# An antibody Fv against SpoVG

Our target is the bacterial septation protein SpoVG: MVESSEIQVARLFRVGKEGSKLKAFVDLSIGDSLIVKGFRVVEGEKGLFVGMPSQPGKDGKWYDAAFPTSKEKRQEISELILSAYQEEA

Our starting binder is an antibody Fv: VH: DVQLQESGPSLVKPSQTLSLTCSVTGDSITRNSWSWIRKFPGNRLEYMGYVFKNGLTIYNPSLKSRISITRDTSKNQYYLDLNSVTTEDTATYYCANINYDYWGQGTLVTVSA VL: DIVLTQSPATLSVTPGNSVSLSCRASQSVDIALHWYQQKSHESPRLLIKYDDFLESGIPSRFRGRGRGTRFRLSINSVETEDFGMYFCQQDSGSFFTFGGGTKLEIK

Predicted complex (target, then binder):
Amino acid sequence: MVESSEIQVARLFRVGKEGSKLKAFVDLSIGDSLIVKGFRVVEGEKGLFVGMPSQPGKDGKWYDAAFPTSKEKRQEISELILSAYQEEA
Amino acid sequence: DVQLQESGPSLVKPSQTLSLTCSVTGDSITRNSWSWIRKFPGNRLEYMGYVFKNGLTIYNPSLKSRISITRDTSKNQYYLDLNSVTTEDTATYYCANINYDYWGQGTLVTVSA
Amino acid sequence: DIVLTQSPATLSVTPGNSVSLSCRASQSVDIALHWYQQKSHESPRLLIKYDDFLESGIPSRFRGRGRGTRFRLSINSVETEDFGMYFCQQDSGSFFTFGGGTKLEIK
């Protein structure tokens, strides 16, 4: 079963603060069953990229709460999110 | 610029269905996610439910058996239906996008015999 | 449900003084906490999103601060146009909720 059509941007929330690399928070819907919150659009040295939802551990470090299962899936999710970010300006 | 406007009855009798329309201009409703919010006497705000861009709806658990939110993309409108109302449903009803930067003016609905 | 408790319920202040409004969540919302202003006979107006990101057009005298379960909205040098209701709102849980509000009024 093809799953790319089941993943959609449910909500994109732009944030902006002078000097901040963080540009937006994004929530994705997975079919009609799941909302994954906390994707981020971040400005990096090579342009915009997508950060995965993260949680702090007991040691104060941040760990991904969700992540793509392959580089190809990461690229698909990133393109979905960045296309929405650039279109919904 | 996006504008939202609520419309519907201002008076509804107990046990009937409250039906409201939100008309959206300035953007297609399929490009955003939308919500219904109400403000009770005494200034308490409550989310009633929201519909995402893909049509998925999420309802306030306290209302789930009574509420329906639907869209008509050809009219660029979305709707609230609240069944079996009581006087406790008297409130000002607002439509808004899910990111909260566009709100309608609000419409007062009184539930009274 | 995530319950947001705002305090105080009413805050009286003389223009020119600074105030701080409190919002406490029943469980962590991380930084997914937003602040709204609602003046009499108006729709709510978004002031601050995600802890301390000011919405466009909001004066810099407004500032948010917090993470997890404890949040504050500060207003430096309150102006007469600032009186009204203030609500916190979270969108971290499975359903969005508002706090009960704080009324800011002239002393």
């Amino acid at each position: 079963m093809v799953e790319s059509s089941e993943i959609q941007v449910a909500r994109l929330f732009r944030v902006g603060k002078e000097g901040s690399k963080l540009k937006a928070f994004v929530d994705l819907s997975i079919g009609d069953s799941l909302i994954v919150k906390g994707f981020r659009v971040v400005e990096g040295e090579k342009g915009l990229f997508v950060g995965m939802p993260s949680q702090p551990g007991k040691d104060g470090k941040w760990y991904d709460a969700a992540f793509p299962t392959s580089k190809e899936k990461r690229q698909e999710i990133s393109e979905l999110i960045l296309s929405a970010y650039q279109e919904e300006a | 610029d996006v504008q939202l406007q609520e419309s519907g009855p201002s008076l509804v009798k107990p046990s009937q269905t409250l039906s409201l329309t939100c008309s959206v201009t300035g953007d297609s409703i399929t490009r955003n996610s939308w919500s219904w919010i109400r403000k009770f006497p005494g200034n308490r705000l409550e989310y009633m439910g929201y519909v995402f861009k893909n049509g998925l709806t999420i309802y306030n658990p306290s209302l789930k058996s009574r509420i329906s939110i639907t869209r008509d993309t050809s009219k660029n409108q979305y709707y609230l239906d609240l069944n079996s109302v009581t006087t406790e449903d008297t409130a000002t009803y607002y439509c808004a996008n899910i990111n909260y930067d566009y709100w309608g003016q609000g419409t007062l609905v009184t539930v009274s015999a | 449900d995530i319950v947001l408790t705002q305090s105080p319920a009413t805050l009286s202040v003389t223009p020119g003084n600074s105030v701080s409004l409190s919002c406490r969540a029943s469980q962590s919302v991380d930084i997914a906490l937003h602040w709204y202003q609602q003046k009499s006979h108006e729709s709510p107006r978004l002031l601050i999103k995600y802890d301390d990101f000011l919405e466009s057009g909001i004066p810099s005298r407004f500032r948010g601060r917090g993470r997890g379960t404890r949040f504050r909205l500060s207003i430096n040098s309150v102006e007469t146009e600032d009186f009204g209701m203030y609500f916190c709102q979270q969108d971290s849980g499975s359903f969005f909720t508002f706090g009960g509000g704080t009324k800011l009024e002239i002393k």

The site lies mainly on target strands carrying Ala10, Arg11, Phe13, Phe25 and Ile35, with a loop around Val15. Numbering runs sequentially along each chain. Nothing here is measured: every structure and outcome is a prediction. Each design is built on and compared with the best so far, the incumbent.

## Around target Arg11 and Phe13

We begin with glycine in place of heavy-chain Ile58, which grazes target Ile35, and tyrosine in place of light-chain Phe96, which rests on target Arg11. Predicted affinity goes down. No reliable pose emerges to explain why.

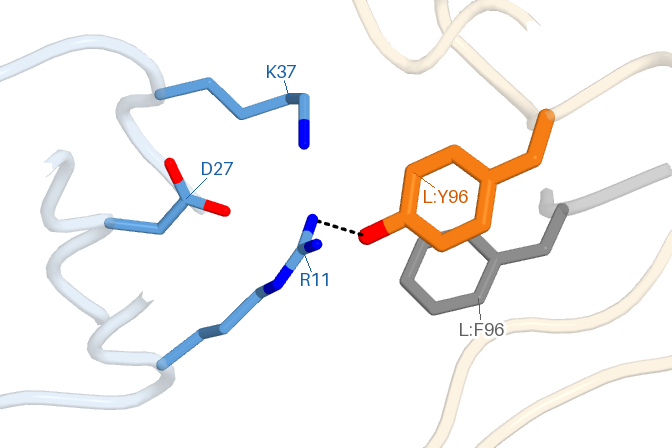
Tyrosine in place of light-chain Phe96 near target Arg11, Asp27 and Lys37, with the old side chain gray, the new orange and the target blue. In every panel, a dashed line is a polar contact in that particular model; the text follows the consensus of the predictions, so the two can differ.

Now pair that tyrosine with glycine in place of heavy-chain Arg31, which brushes target Glu88. Predicted binding is about the same as the incumbent's. Gly31 makes no lasting contact, while Tyr96 hydrogen-bonds to target Arg11. The tyrosine seems tolerable, casting suspicion on Gly58 for the earlier loss.

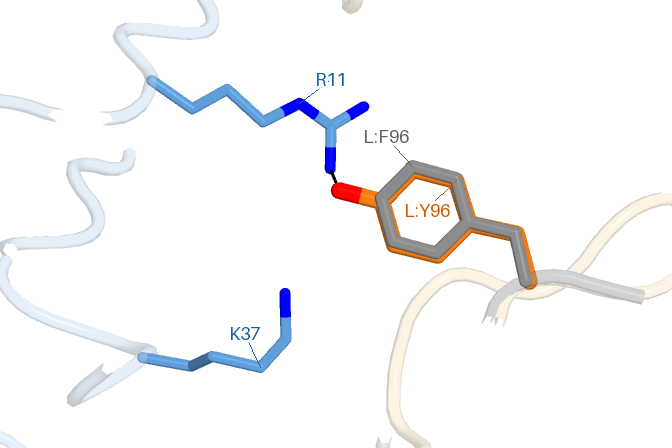
Tyrosine in place of light-chain Phe96, with target Arg11 and Lys37.

Next comes aspartate in place of heavy-chain Tyr100, which hydrogen-bonds to target Arg11 and touches Phe13, and tyrosine in place of light-chain Phe53, which lies against target Val15, Lys17 and Leu22. The computed call is a gain, and both swaps carry forward. Asp100 has no stable contact, and Tyr53 keeps target Val15 and Lys17. The benefit may be indirect: heavy-chain Asn54 gains a hydrogen bond to target Gln8, and light-chain Asp91 a salt bridge to target Lys37, though it also nears the like-charged target Asp27.

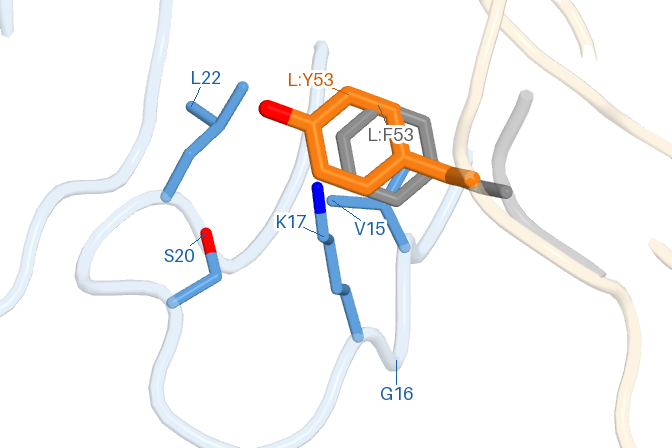
Tyrosine in place of light-chain Phe53, with target Val15, Gly16, Lys17, Ser20 and Leu22.

Consider aspartate in place of heavy-chain Asn99, which hydrogen-bonds to target Leu12's backbone, and methionine in place of light-chain Tyr50, which covers target Phe13 and Phe25. Predicted affinity stays flat. Asp99 forms a salt bridge with target Arg11 and Met50 reaches both rings, but light-chain His34 and Lys49 lose target Phe13, perhaps cancelling any benefit.

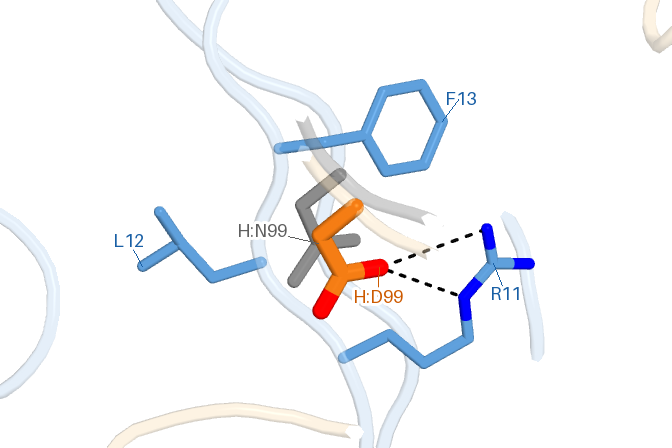
Aspartate in place of heavy-chain Asn99, with target Arg11, Leu12 and Phe13.

## From target Ile35 across to Phe25

We try lysine in place of heavy-chain Phe52, which sits on target Ala10 and Ile35, and leucine in place of light-chain Ser92, which skims target Lys37. Modelled binding is far weaker, with no dependable pose. A charge probably suits that nonpolar patch poorly, though Leu92 may contribute.

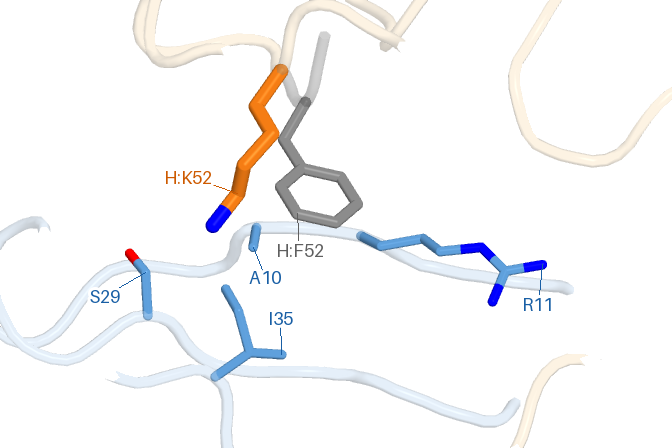
Lysine in place of heavy-chain Phe52, laid onto the earlier pose, with target Ala10, Arg11, Ser29 and Ile35.

The next design makes three heavy-chain swaps: asparagine in place of Arg31, glutamate in place of Ile98 and tryptophan in place of Asn99. The old residues respectively graze target Glu87 and Glu88, hold target Arg11, and bond to target Leu12's backbone. The predicted call is a loss. Of the three, only Trp99 keeps steady contact, on target Arg11 and Phe13. The pose shifts and light-chain Lys49 loses its bond to target Arg14's backbone, so the bulky ring may be displacing the binder.

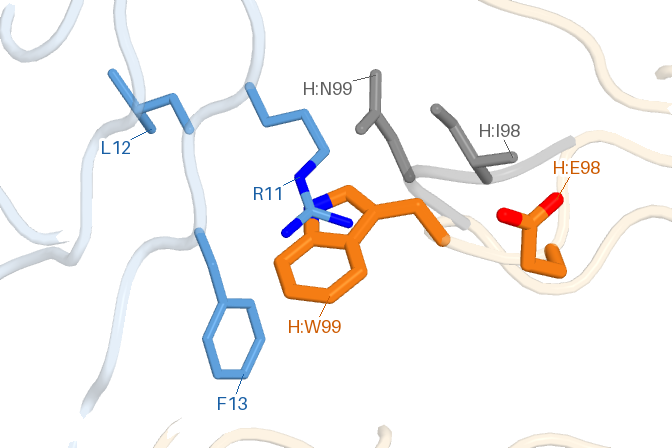
Tryptophan and glutamate in place of heavy-chain Asn99 and Ile98, with the old binder laid onto the new pose beside target Arg11, Leu12 and Phe13.

Now take serine in place of heavy-chain Asn32, barely reaching target Glu88, arginine in place of light-chain Tyr50, on target Phe13 and Phe25, and again tyrosine in place of light-chain Phe96, on target Arg11. Computed affinity holds level. Ser32 makes no steady contact, and Tyr96 bonds to target Arg11. Arg50 keeps both rings and adds target Val15, but repulsion from target Arg11 may offset this.

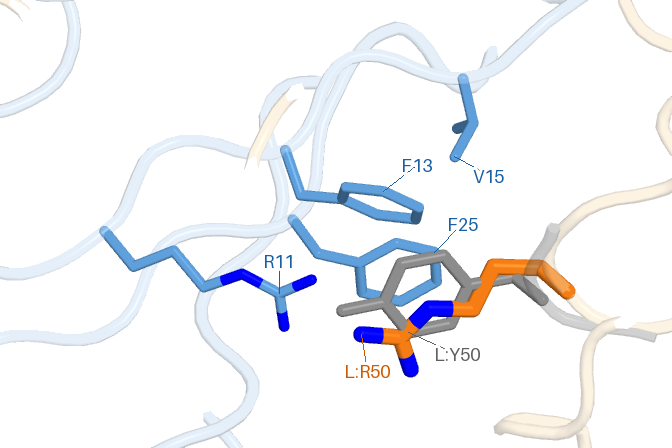
Arginine in place of light-chain Tyr50, with target Arg11, Phe13, Val15 and Phe25.

What about serine in place of heavy-chain Asn54, which hydrogen-bonds to target Gln8 and Ser29, and proline in place of light-chain Asp91, which salt-bridges target Arg11 and Lys37? Predicted binding is much weaker, and no convincing pose appears. Proline has neither charge nor a backbone NH, and serine has less reach, so either could break a polar anchor.

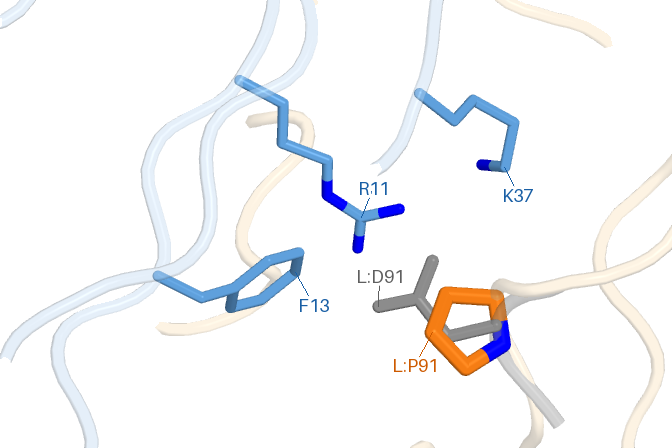
Proline in place of light-chain Asp91, with target Arg11, Phe13 and Lys37.

We turn to tyrosine in place of heavy-chain Phe52, on target Ala10 and Ile35, isoleucine in place of heavy-chain Leu56, on target Asp32 and Ile35, and tryptophan in place of light-chain Tyr50, on target Phe13 and Phe25. The modelled call is a gain, making this the incumbent. Tyr52 adds target Arg11, Ile56 keeps target Ile35, and Trp50 adds target Val15. Broader aromatic coverage plausibly helps, though no swap is isolated.

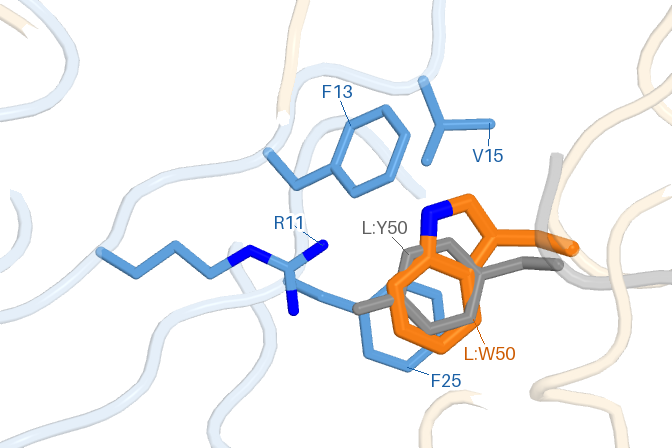
Tryptophan in place of light-chain Tyr50, with target Arg11, Phe13, Val15 and Phe25.

## Target Ala10 and the surrounding contacts

Next is aspartate in place of heavy-chain Tyr52, which spans target Ala10, Arg11 and Ile35, with tyrosine in place of light-chain Asp52, which just reaches target Lys17. Predicted affinity drops sharply, leaving no trustworthy pose. Both charges tried at heavy-chain 52 accompany large losses, suggesting a need for nonpolar surface, although each came with another swap.

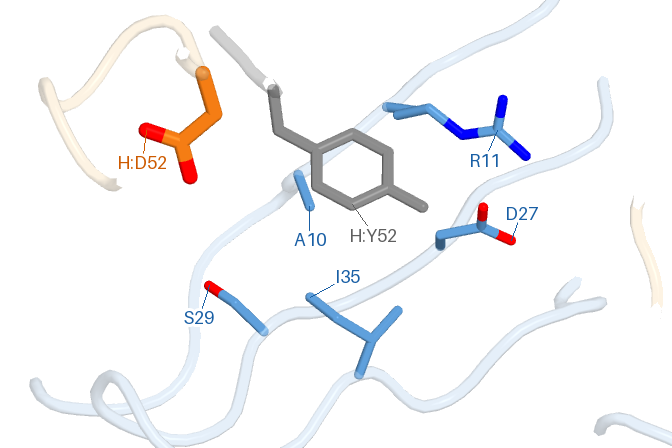
Aspartate in place of heavy-chain Tyr52, with target Ala10, Arg11, Asp27, Ser29 and Ile35.

Suppose we put tryptophan in place of that same Tyr52, and asparagine in place of heavy-chain Ser33, which grazes target Ala10 and Arg11. Computed binding is weaker than the incumbent's. Trp52 keeps the tyrosine's contacts and Asn33 bonds to target Ala10's backbone, but heavy-chain Asn54, Ile98 and Asn99 lose hydrogen bonds to target Gln8 and Arg11. Crowding may be responsible.

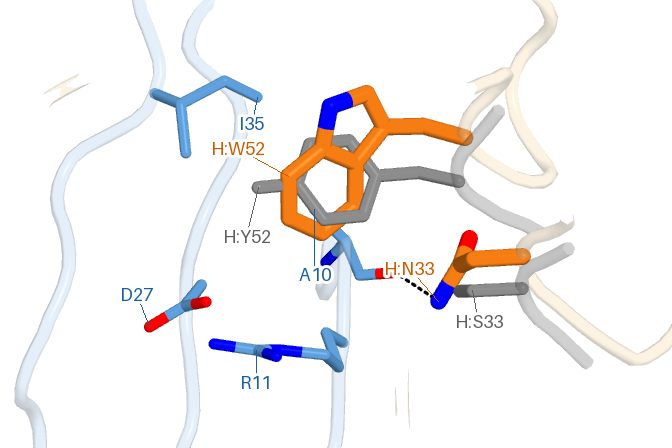
Tryptophan and asparagine in place of heavy-chain Tyr52 and Ser33, with target Ala10, Arg11, Asp27 and Ile35.

Another design has asparagine in place of heavy-chain Lys53, which salt-bridges target Glu88, valine in place of light-chain Ser28, which has no steady contact, and leucine in place of light-chain Ile31, which touches target Phe25. The predicted call is a large loss, without a reliable pose. The missing salt bridge is one possible cause among the three changes.

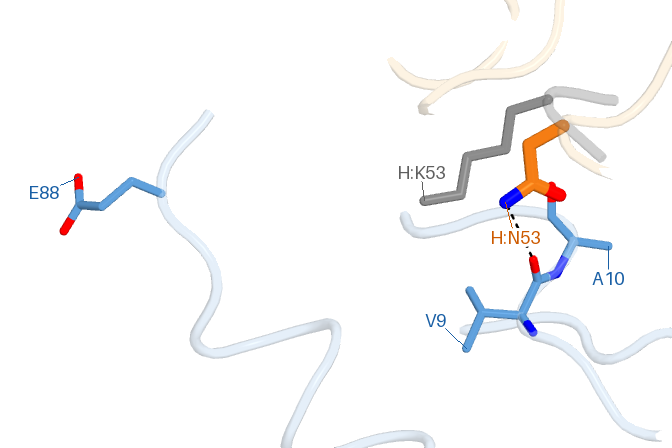
Asparagine in place of heavy-chain Lys53, with target Val9, Ala10 and Glu88.

Back at target Ala10 and Arg11, we put isoleucine in place of both heavy-chain Ser33, which brushes them, and Tyr52, which covers them and target Ile35. Modelled affinity is flat. Ile33 meets target Arg11, while Ile52 keeps only target Ala10. Heavy-chain Asn32 gains target Leu12 as Ile98 loses target Arg11, so gains and losses seem to balance.

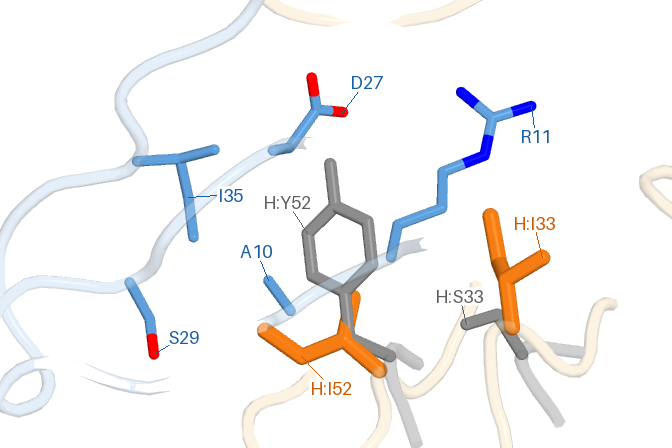
Isoleucines in place of heavy-chain Tyr52 and Ser33, with target Ala10, Arg11, Asp27, Ser29 and Ile35.

Now try phenylalanine in place of that heavy-chain Ser33, and arginine in place of light-chain Ser92, which skims target Lys37. Predicted binding is stronger, and we keep both swaps. Phe33 lies against target Arg11, which heavy-chain Ile98 releases, and heavy-chain Lys53 gains a backbone hydrogen bond with target Ala10. Arg92 only grazes target Lys37 and Gln55. Aromatic rings pair well with arginine, so Phe33 is the likelier contributor, though it is never tested alone.

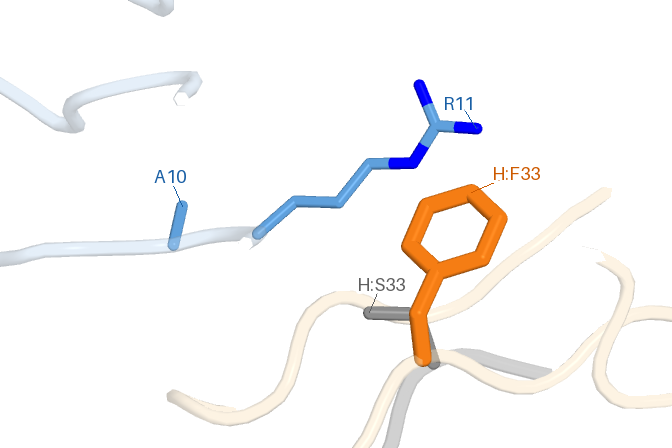
Phenylalanine in place of heavy-chain Ser33, with target Ala10 and Arg11.

Consider aspartate in place of heavy-chain Asn32, now without steady contact, and phenylalanine in place of light-chain Trp50, on target Phe13, Val15 and Phe25. The computed call is a loss. Phe50 keeps all three partners and the new aspartate has none, so the contacts don't explain the result.

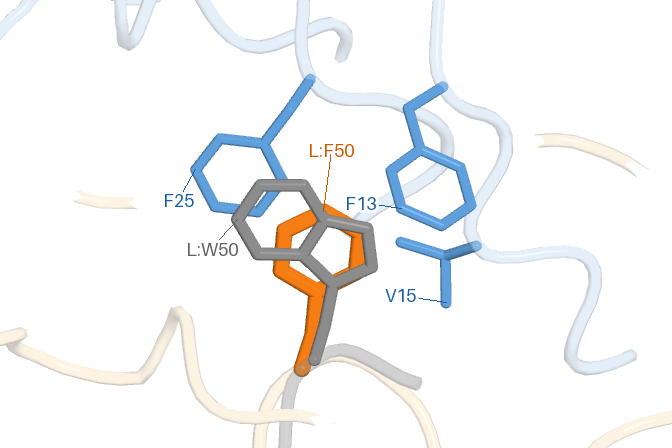
Phenylalanine in place of light-chain Trp50, with target Phe13, Val15 and Phe25.

## The whole interface

The best design carries heavy-chain Phe33, Tyr52, Ile56 and Asp100, and light-chain Trp50, Tyr53 and Arg92. It is predicted to bind far better than the start, with moderate confidence in its interface.

Its sequence is: VH: DVQLQESGPSLVKPSQTLSLTCSVTGDSITRNFWSWIRKFPGNRLEYMGYVYKNGITIYNPSLKSRISITRDTSKNQYYLDLNSVTTEDTATYYCANINDDYWGQGTLVTVSA VL: DIVLTQSPATLSVTPGNSVSLSCRASQSVDIALHWYQQKSHESPRLLIKWDDYLESGIPSRFRGRGRGTRFRLSINSVETEDFGMYFCQQDRGSFFTFGGGTKLEIK

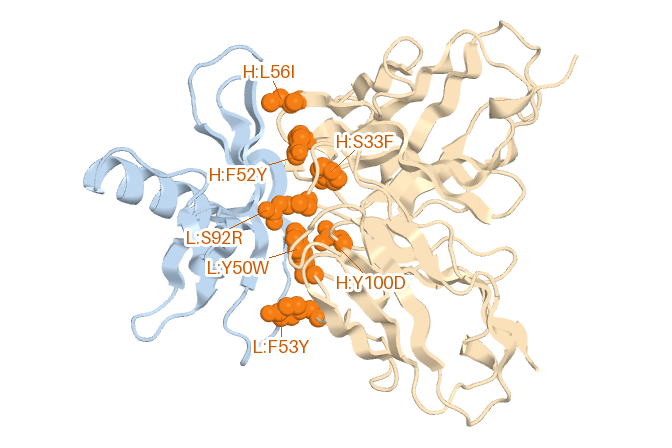
The final complex, with the target pale blue, the binder pale orange and the changed side chains as orange spheres.

So what does SpoVG want? The predictions favor surrounding target Arg11 with aromatic rings at heavy-chain 33 and 52, a hydrogen bond from heavy-chain Asn99, and an acid at light-chain 91 that also reaches target Lys37. They favor broad rings, light-chain Trp50 and Tyr53, over the nonpolar patch of target Phe13, Val15, Leu22 and Phe25. They also favor keeping heavy-chain Asn54 for target Gln8 and Ser29, Lys53 beside target Ala10, and a nonpolar side chain at heavy-chain 56 against target Ile35.

With the caution that swaps always came in groups, the predictions argue against charge at heavy-chain 52, tryptophan at heavy-chain 52 or 99, glycine at heavy-chain 58 and proline at light-chain 91.